# Tuning a nanobody against an ArsR-type helix-turn-helix protein

The target is an HTH arsR-type domain-containing protein from Actinomycetota.

Target sequence: MVARLLHGFADPGRLRILEHLRLGEHRVVELTAHLGLAQSTVSAHLACLRDCGLLDVRHEGRSSYYRLAHPEATEALLRTSSLLLDRTVGGTPGPDATEPTGAA

Starting nanobody, numbered sequentially along the chain: QVQLQESGGGLVQAGGSLRLSCAVSGSISGIKFVGWYRQAPGKQREFVASINSEGSTVYRDSVKGRFTISRDNAKNTVYLQMNSLKPEDTAVYYCNAQKPRRRGVLLYETYWGQGTQVTVSS

In silico complex, binder last:
């Protein structure tokens, strides 16, 4: 279900969580502190992302650590989305949007 | 363009201390977050500590109270003071910097150092 997968990306808060989890495993409280979002909001986003198959969780004692389930694919999608935003809807270009794609 | 160079790792007995340094090329004031991550062989890279441009800090639970992250803007350097070290702290420690992007889906460009080994013997 591509639509369900893409829904996981279709929120600014969830995009920030995905971006941050590229760095490594995090607990909810670490994400809330970094993102400045309420813990209940971050927890709801994590549940949504997990239900979309984008996150794995492991439990250590009373703590839950989240990570990207598919880090290379998630990275590629985020990078391609930035390029597409720059090229088609007049979004703000990122450094990735200026990279040469090379010859075909 | 940001380059990060870690230093200060080494071998230390349990209960000992080390101070890691992360030298940032260019101005650290343009960097929103600087942090430390660590990875032991066969394990996922995990968050250790971060400090933002306003001086706010976040720590992994298992290091809180033992590790202190700080920044020296004049030296463009971030430090991780590690006290009461335990064998489970043994890992390669990586410095990470996030610089705001002007545009794009992602808010930050991400930069990594090459890592510095910390080994804590019992």
């Amino acid at each position: 279900m591509v639509a369900r997968l893409l829904h996981g990306f279709a929120d600014p808060g969830r995009l920030r969580i995905l971006e941050h989890l590229r760095l490594g495993e995090h607990r909810v409280v670490e994400l809330t502190a970094h993102l400045g979002l309420a813990q209940s909001t971050v927890s709801a986003h994590l549940a949504c992302l997990r239900d979309c198959g984008l996150l794995d969780v492991r439990h250590e004692g009373r703590s839950s650590y989240y990570r990207l389930a598919h880090p290379e694919a998630t990275e590629a999608l985020l990078r391609t989305s930035s390029l597409l935003l720059d090229r088609t809807v007049g979004g703000t270009p990122g450094p990735d949007a200026t990279e040469p794609t090379g010859a075909a | 363009q940001v380059q990060l160079q870690e230093s200060g790792g080494g071998l230390v007995q349990a209960g000992g201390s080390l101070r890691l340094s992360c030298a940032v090329s260019g101005s650290i004031s343009g960097i929103k977050f600087v942090g430390w991550y660590r990875q032991a062989p066969g394990k996922q890279r995990e968050f250790v500590a971060s400090i933002n441009s306003e001086g706010s800090t976040v720590y992994r639970d298992s290091v809180k109270g033992r590790f202190t992250i700080s920044r020296d803007n004049a030296k463009n350097t971030v430090y991780l003071q590690m006290n009461s070290l335990k064998p489970e702290d043994t890992a390669v420690y990586y410095c990470n910097a996030q610089k705001p992007r002007r545009r794009g889906v992602l808010l930050y460009e991400t930069y990594w150092g090459q890592g510095t080994q910390v080994t804590v013997s019992s």

Every structure and outcome here is a model's prediction of the interface, and none is a laboratory measurement.

## CDR3 and the CDR1 edge

Bearing F33M+G104L, the binder is predicted to bind about as strongly as the starting design, our baseline. In CDR1, Met33 rests against target His34 just as phenylalanine does. In CDR3, Leu104 reaches target Ser82 and Leu85, where glycine only grazes Ser82. However, the binder shifts and its Val105 loses its hold on target Leu15, Ser81 and Ser82, so gains and losses may cancel. The baseline stays.

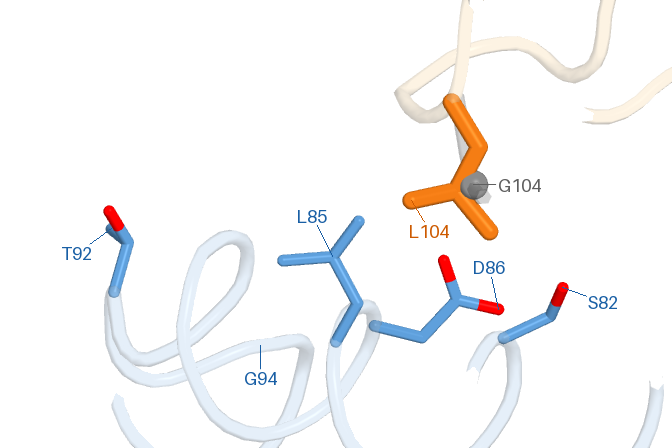
G104L near target Ser82, Leu85 and Asp86, with the old side chain in gray, the new one in orange and target residues in blue. Here and below, any dashes link polar atoms that lie close in one sampled model; only those that persist from model to model count as bonds in the text.

Introduce F33Q+V105S and what you get is a predicted decline in binding. Gln33 adds a hydrogen bond to target His34, but Ser105 makes no lasting contact where valine nestles against target Leu15, Ser81 and Ser82. Losing that nonpolar anchor is a plausible cause, though the substitutions are not separated.

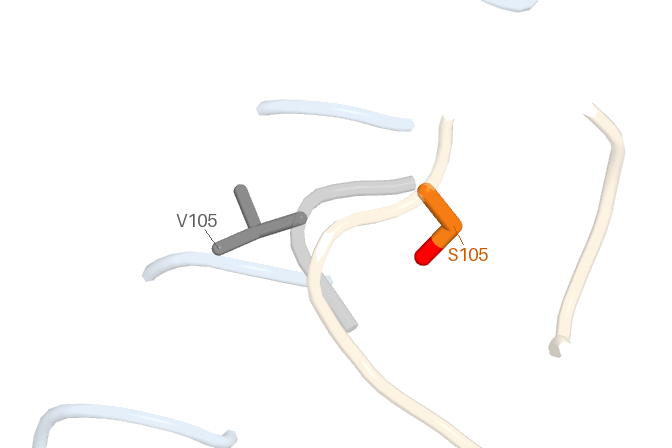
V105S, with the old binder laid onto the new pose and no target residue near enough to draw.

L106F, in CDR3, is probably a neutral change for binding. The ring keeps leucine's contacts with target Glu19 and Leu78 and adds Arg22 and Arg79. There seems to be room for a larger hydrophobe but no reward for it, so Leu106 stays.

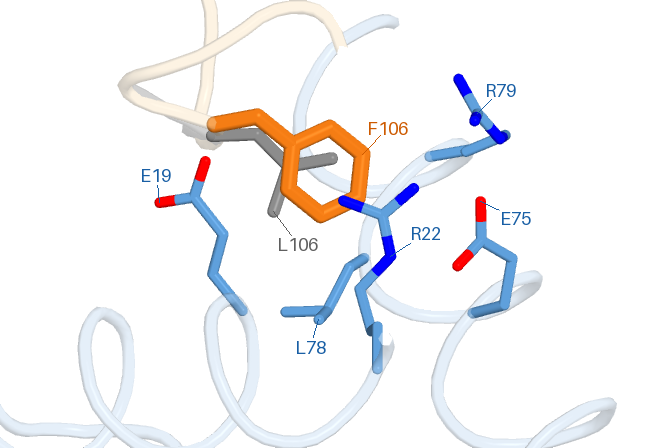
L106F among target Glu19, Arg22, Leu78 and Arg79.

If the binder takes on Y59R+Y108F, its engagement with the target will likely be impaired. CDR2 position 59 only brushes target Arg27 and Glu30 with either side chain. In CDR3, Phe108 keeps the backbone hydrogen bond to target Glu19 and also leans against that residue. These contacts do not explain the decline.

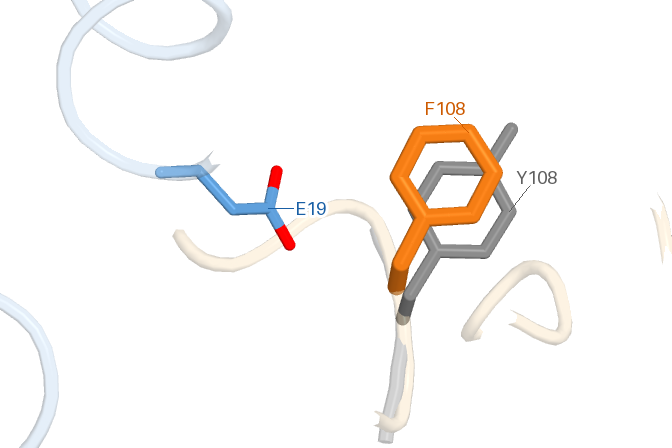
Y108F beside target Glu19.

The binder is altered by R103Y+L106E, and its predicted grip loosens. Tyr103 meets target Val89, whereas arginine meets Pro93. Glu106 gives up target Glu19 and Leu78 for Arg16, and the binder moves. A carboxylate probably suits this spot, beside an acid and a leucine, less well than leucine or phenylalanine does, though Tyr103 may contribute.

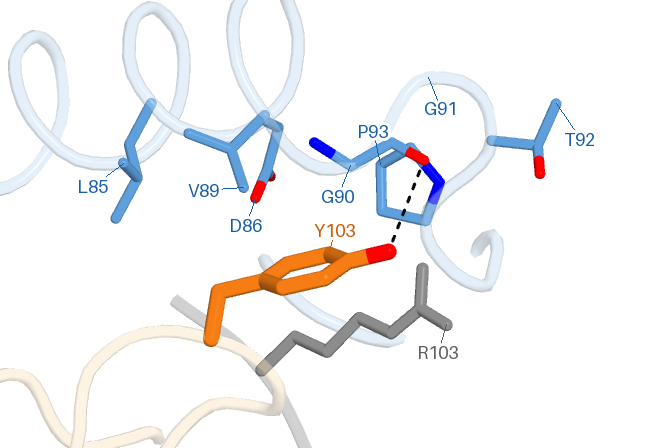
R103Y near target Asp86, Val89 and Pro93.

Bearing R102Q+Y108F, the binder is expected to bind less strongly. CDR3 position 102 has no stable target contact before or after, and Phe108 again keeps its backbone bond to target Glu19. Both candidates with Phe108 fall behind, which casts suspicion on removing the hydroxyl, but neither tests it alone.

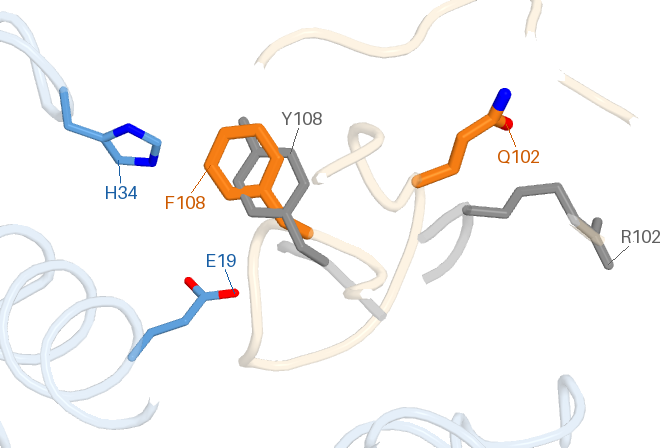
R102Q+Y108F, with target Glu19 and His34.

Introduce V105D+L107I and predicted binding declines. The model cannot place this candidate reliably, so its new contacts are unknown. In the baseline, Leu107 lies against target Arg16 and bonds to Glu19 through its backbone, while Val105 sits by target Leu15. A charge in valine's partly nonpolar niche could be costly, but Ile107 may share the blame.

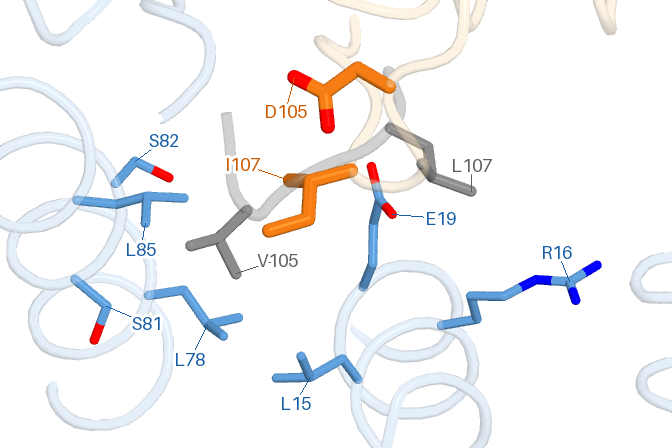
V105D+L107I laid onto the earlier design's pose, near target Leu15, Arg16, Glu19, Ser81 and Ser82.

## CDR2 and CDR3 along the target's helices

V58I probably makes a better binder. In CDR2, valine touches target Glu30 and Ala33, while the longer isoleucine covers Ala33 and His34. Binder Phe47 and Ser50 also gain contacts with His34, although they do so in some unimproved candidates too. The extra carbon may simply fit this helix surface better. V58I becomes the baseline.

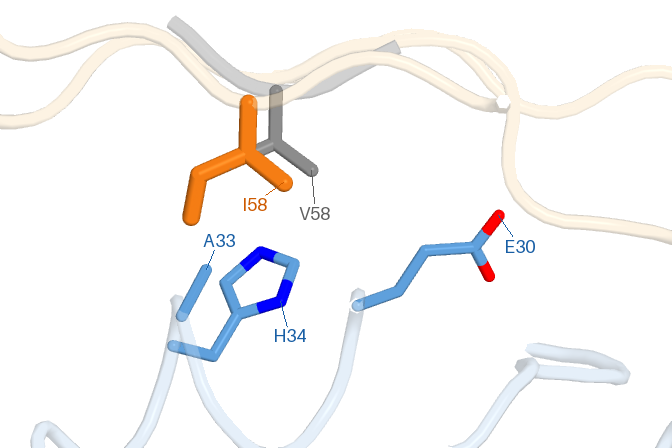
V58I against target Glu30, Ala33 and His34.

If the binder takes on S50D+G104I, its engagement will likely suffer. Asp50 in CDR2 keeps serine's hydrogen bond to target His34, and Ile104 presses on target Ser82 and Leu85, which glycine only skims. Yet the binder repositions, separating its Val105 from target Leu15 and its Asn96 from target Leu23. The new packing may come at the expense of established contacts.

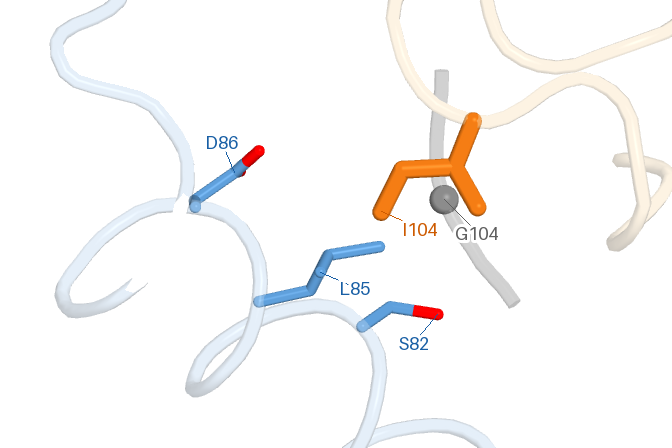
G104I beside target Ser82, Leu85 and Asp86.

The binder is altered by V105R, which loosens its modelled grip. Arginine abandons valine's site at target Leu15, Ser81 and Ser82 and makes only glancing contact with Asp86. The binder shifts, and its framework Phe47 loses a backbone bond to target Glu25. This single substitution, together with the serine and aspartate candidates, suggests that position 105 needs a compact nonpolar side chain.

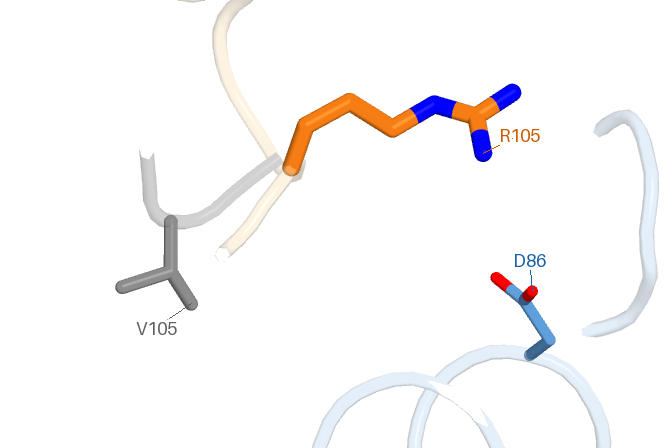
V105R near target Asp86, with the old binder laid onto the new pose.

Bearing G104I alone, the binder is predicted to bind less strongly. Isoleucine contacts target Leu85, but binder Val105 leaves target Leu15 and Ser81, and binder Arg103 loses its salt bridge to target Asp86. Leucine here also dislodges Val105, although that paired candidate breaks even. Glycine probably helps the loop seat its neighbors.

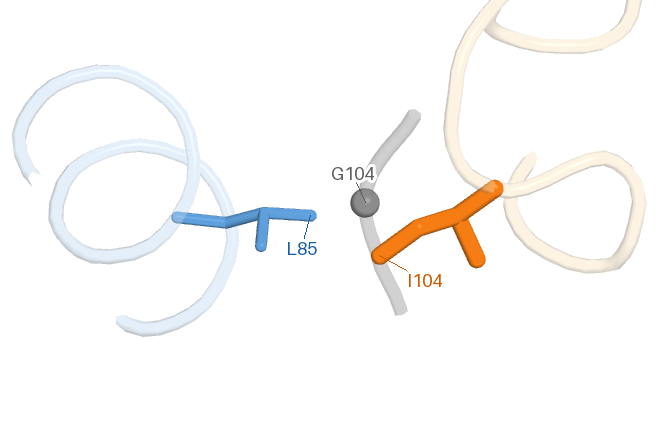
G104I beside target Leu85, with the old binder laid onto the new pose.

Introduce I58W+R101Y and what you get is a steep predicted drop in binding, with no trustworthy docking arrangement. Arg101 in CDR3 has no persistent target contact to lose, whereas Ile58 sits against target Ala33 and His34. Tryptophan may be too bulky there, but an effect of Tyr101 on the loop cannot be excluded.

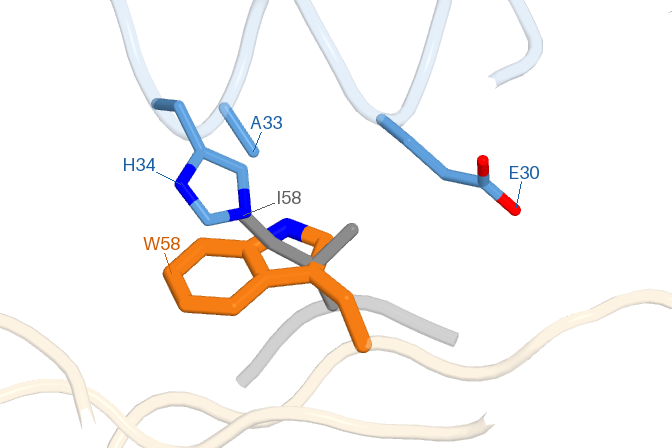
I58W at target Glu30, Ala33 and His34.

## The CDR3 base and neighboring loops

N96S+Y108G probably gives a worse binder. Ser96 scarcely reaches target Leu23, which asparagine rests against. Gly108 keeps the backbone bond to target Glu19 but loses the ring's packing. The binder also moves, costing framework contacts with target Gly24 and Glu25. Trimming both side chains may leave CDR3 poorly supported.

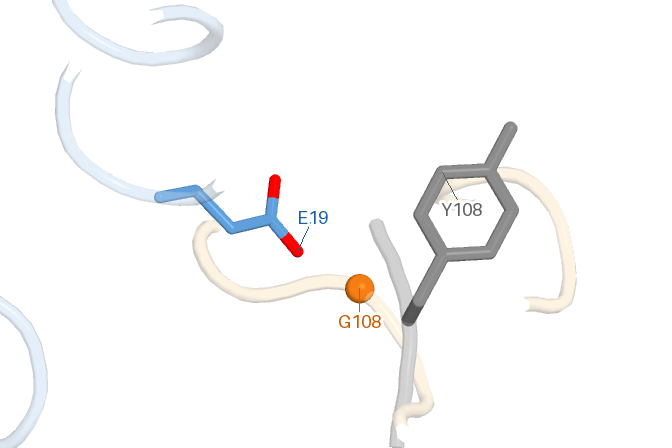
Y108G beside target Glu19.

If the binder takes on E109K+T110E, its engagement will likely weaken. Glu110 keeps threonine's contact with target Leu23 and adds a salt bridge to Arg22. Position 109 goes from no regular contact to a faint one with target Asp96. Meanwhile, binder Asn96 parts from target Leu23 and binder Arg103 from target Asp86, losses that may outweigh the new charge pair.

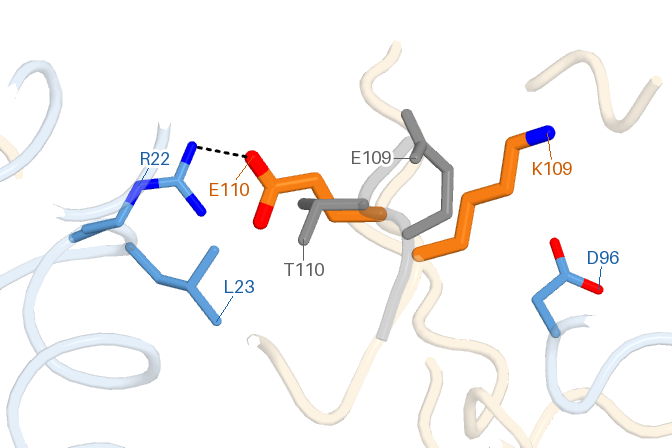
E109K+T110E, with target Arg22, Leu23 and Asp96.

The binder is altered by F33E+T110D, and its predicted grip tightens. Asp110 pairs with target Arg22 while staying against Leu23, this time without costing the Asn96 and Arg103 contacts. Glu33 only grazes target His20 and His34, giving up phenylalanine's packing, and hydrogen bonds to target His26 and His34 disappear. The salt bridge is a tempting explanation, but the glutamate candidate forms one too, and neither substitution is tested alone. Both join the baseline.

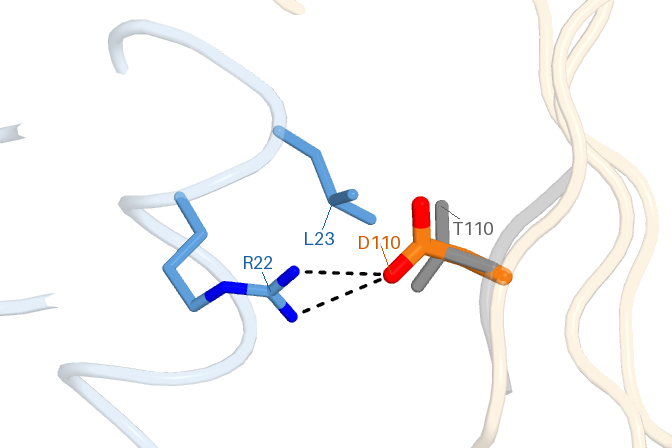
T110D beside target Arg22 and Leu23.

Bearing R102K+L107I, the binder is expected to bind less strongly. Lys102, like arginine, stays clear of the target. Ile107 keeps leucine's contacts with target Arg16 and Glu19 and adds Pro100. The contacts offer no clear explanation, though branching nearer the backbone might strain the loop.

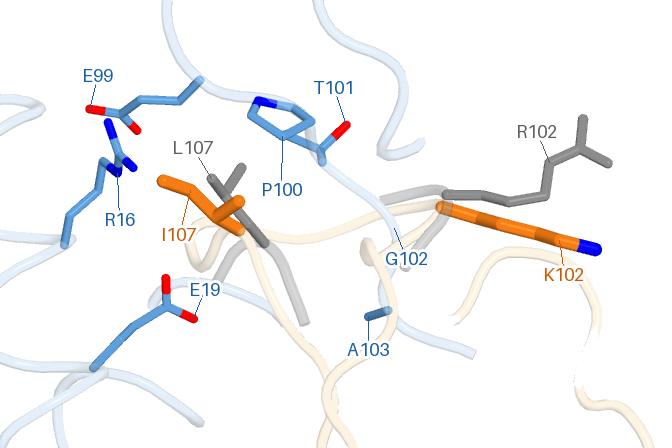
R102K+L107I, with target Arg16, Glu19 and Pro100.

Introduce I58V, restoring the original residue, and predicted binding declines. Valine still touches target Ala33 and His34 and regains Glu30, so the contacts alone do not account for the loss. Isoleucine nevertheless comes out ahead in both backgrounds, presumably through a snugger fit, and it stays.

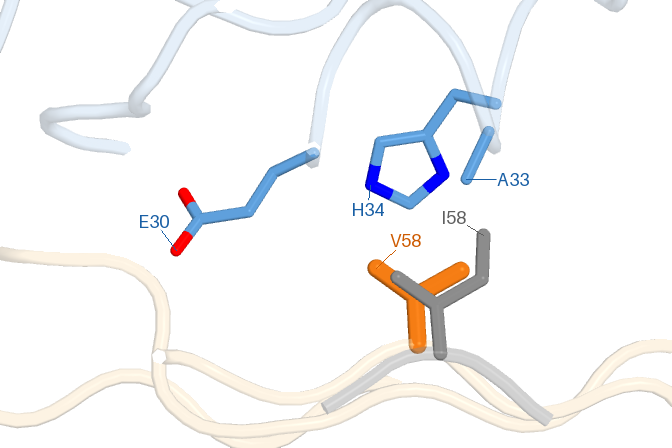
I58V against target Glu30, Ala33 and His34.

## What this target wants from a binder

The best design carries F33E+V58I+T110D. It is predicted to bind far better than the starting nanobody, with moderate confidence in the modelled interface.

Final sequence: QVQLQESGGGLVQAGGSLRLSCAVSGSISGIKEVGWYRQAPGKQREFVASINSEGSTIYRDSVKGRFTISRDNAKNTVYLQMNSLKPEDTAVYYCNAQKPRRRGVLLYEDYWGQGTQVTVSS

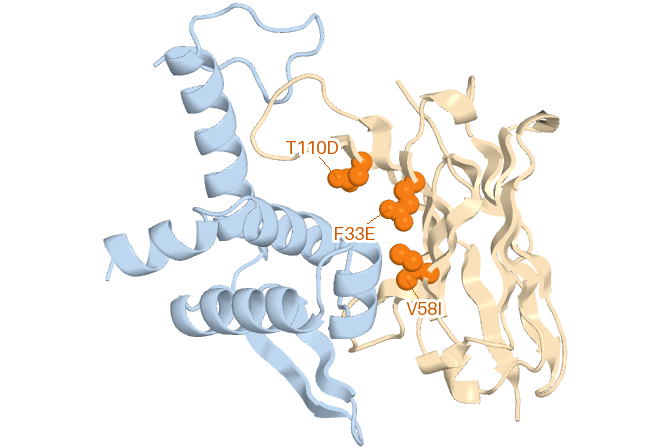
The whole final complex, with the target pale blue, the binder pale orange and side chains that differ from the start as orange spheres.

The predictions favor a binder that uses both its framework and its loops. Framework Tyr37, Gln44, Arg45, Phe47 and Trp112 hold the target stretch from Arg22 to His26, partly through backbone hydrogen bonds, and Asp61 pairs with target Arg27. None of these is substituted here, so their side-chain preferences remain untested.

In CDR3, the predictions favor flexible Gly104, compact nonpolar Val105 by target Leu15, and leucine or phenylalanine at 106 by target Leu78. Leu107 and Tyr108, whose backbones bond to target Glu19, are best kept, as are Asn96 against target Leu23 and Arg103 opposite target Asp86. Isoleucine is preferred at 58, against target Ala33 and His34. Aspartate at 110, facing target Arg22, is favored in combination with Glu33.

The changes to avoid, on these predictions, are polar or charged residues at 105, isoleucine at 104 and, less certainly, an acid at 106 or tryptophan at 58. Be wary of any new contact that pulls the binder off those it already has.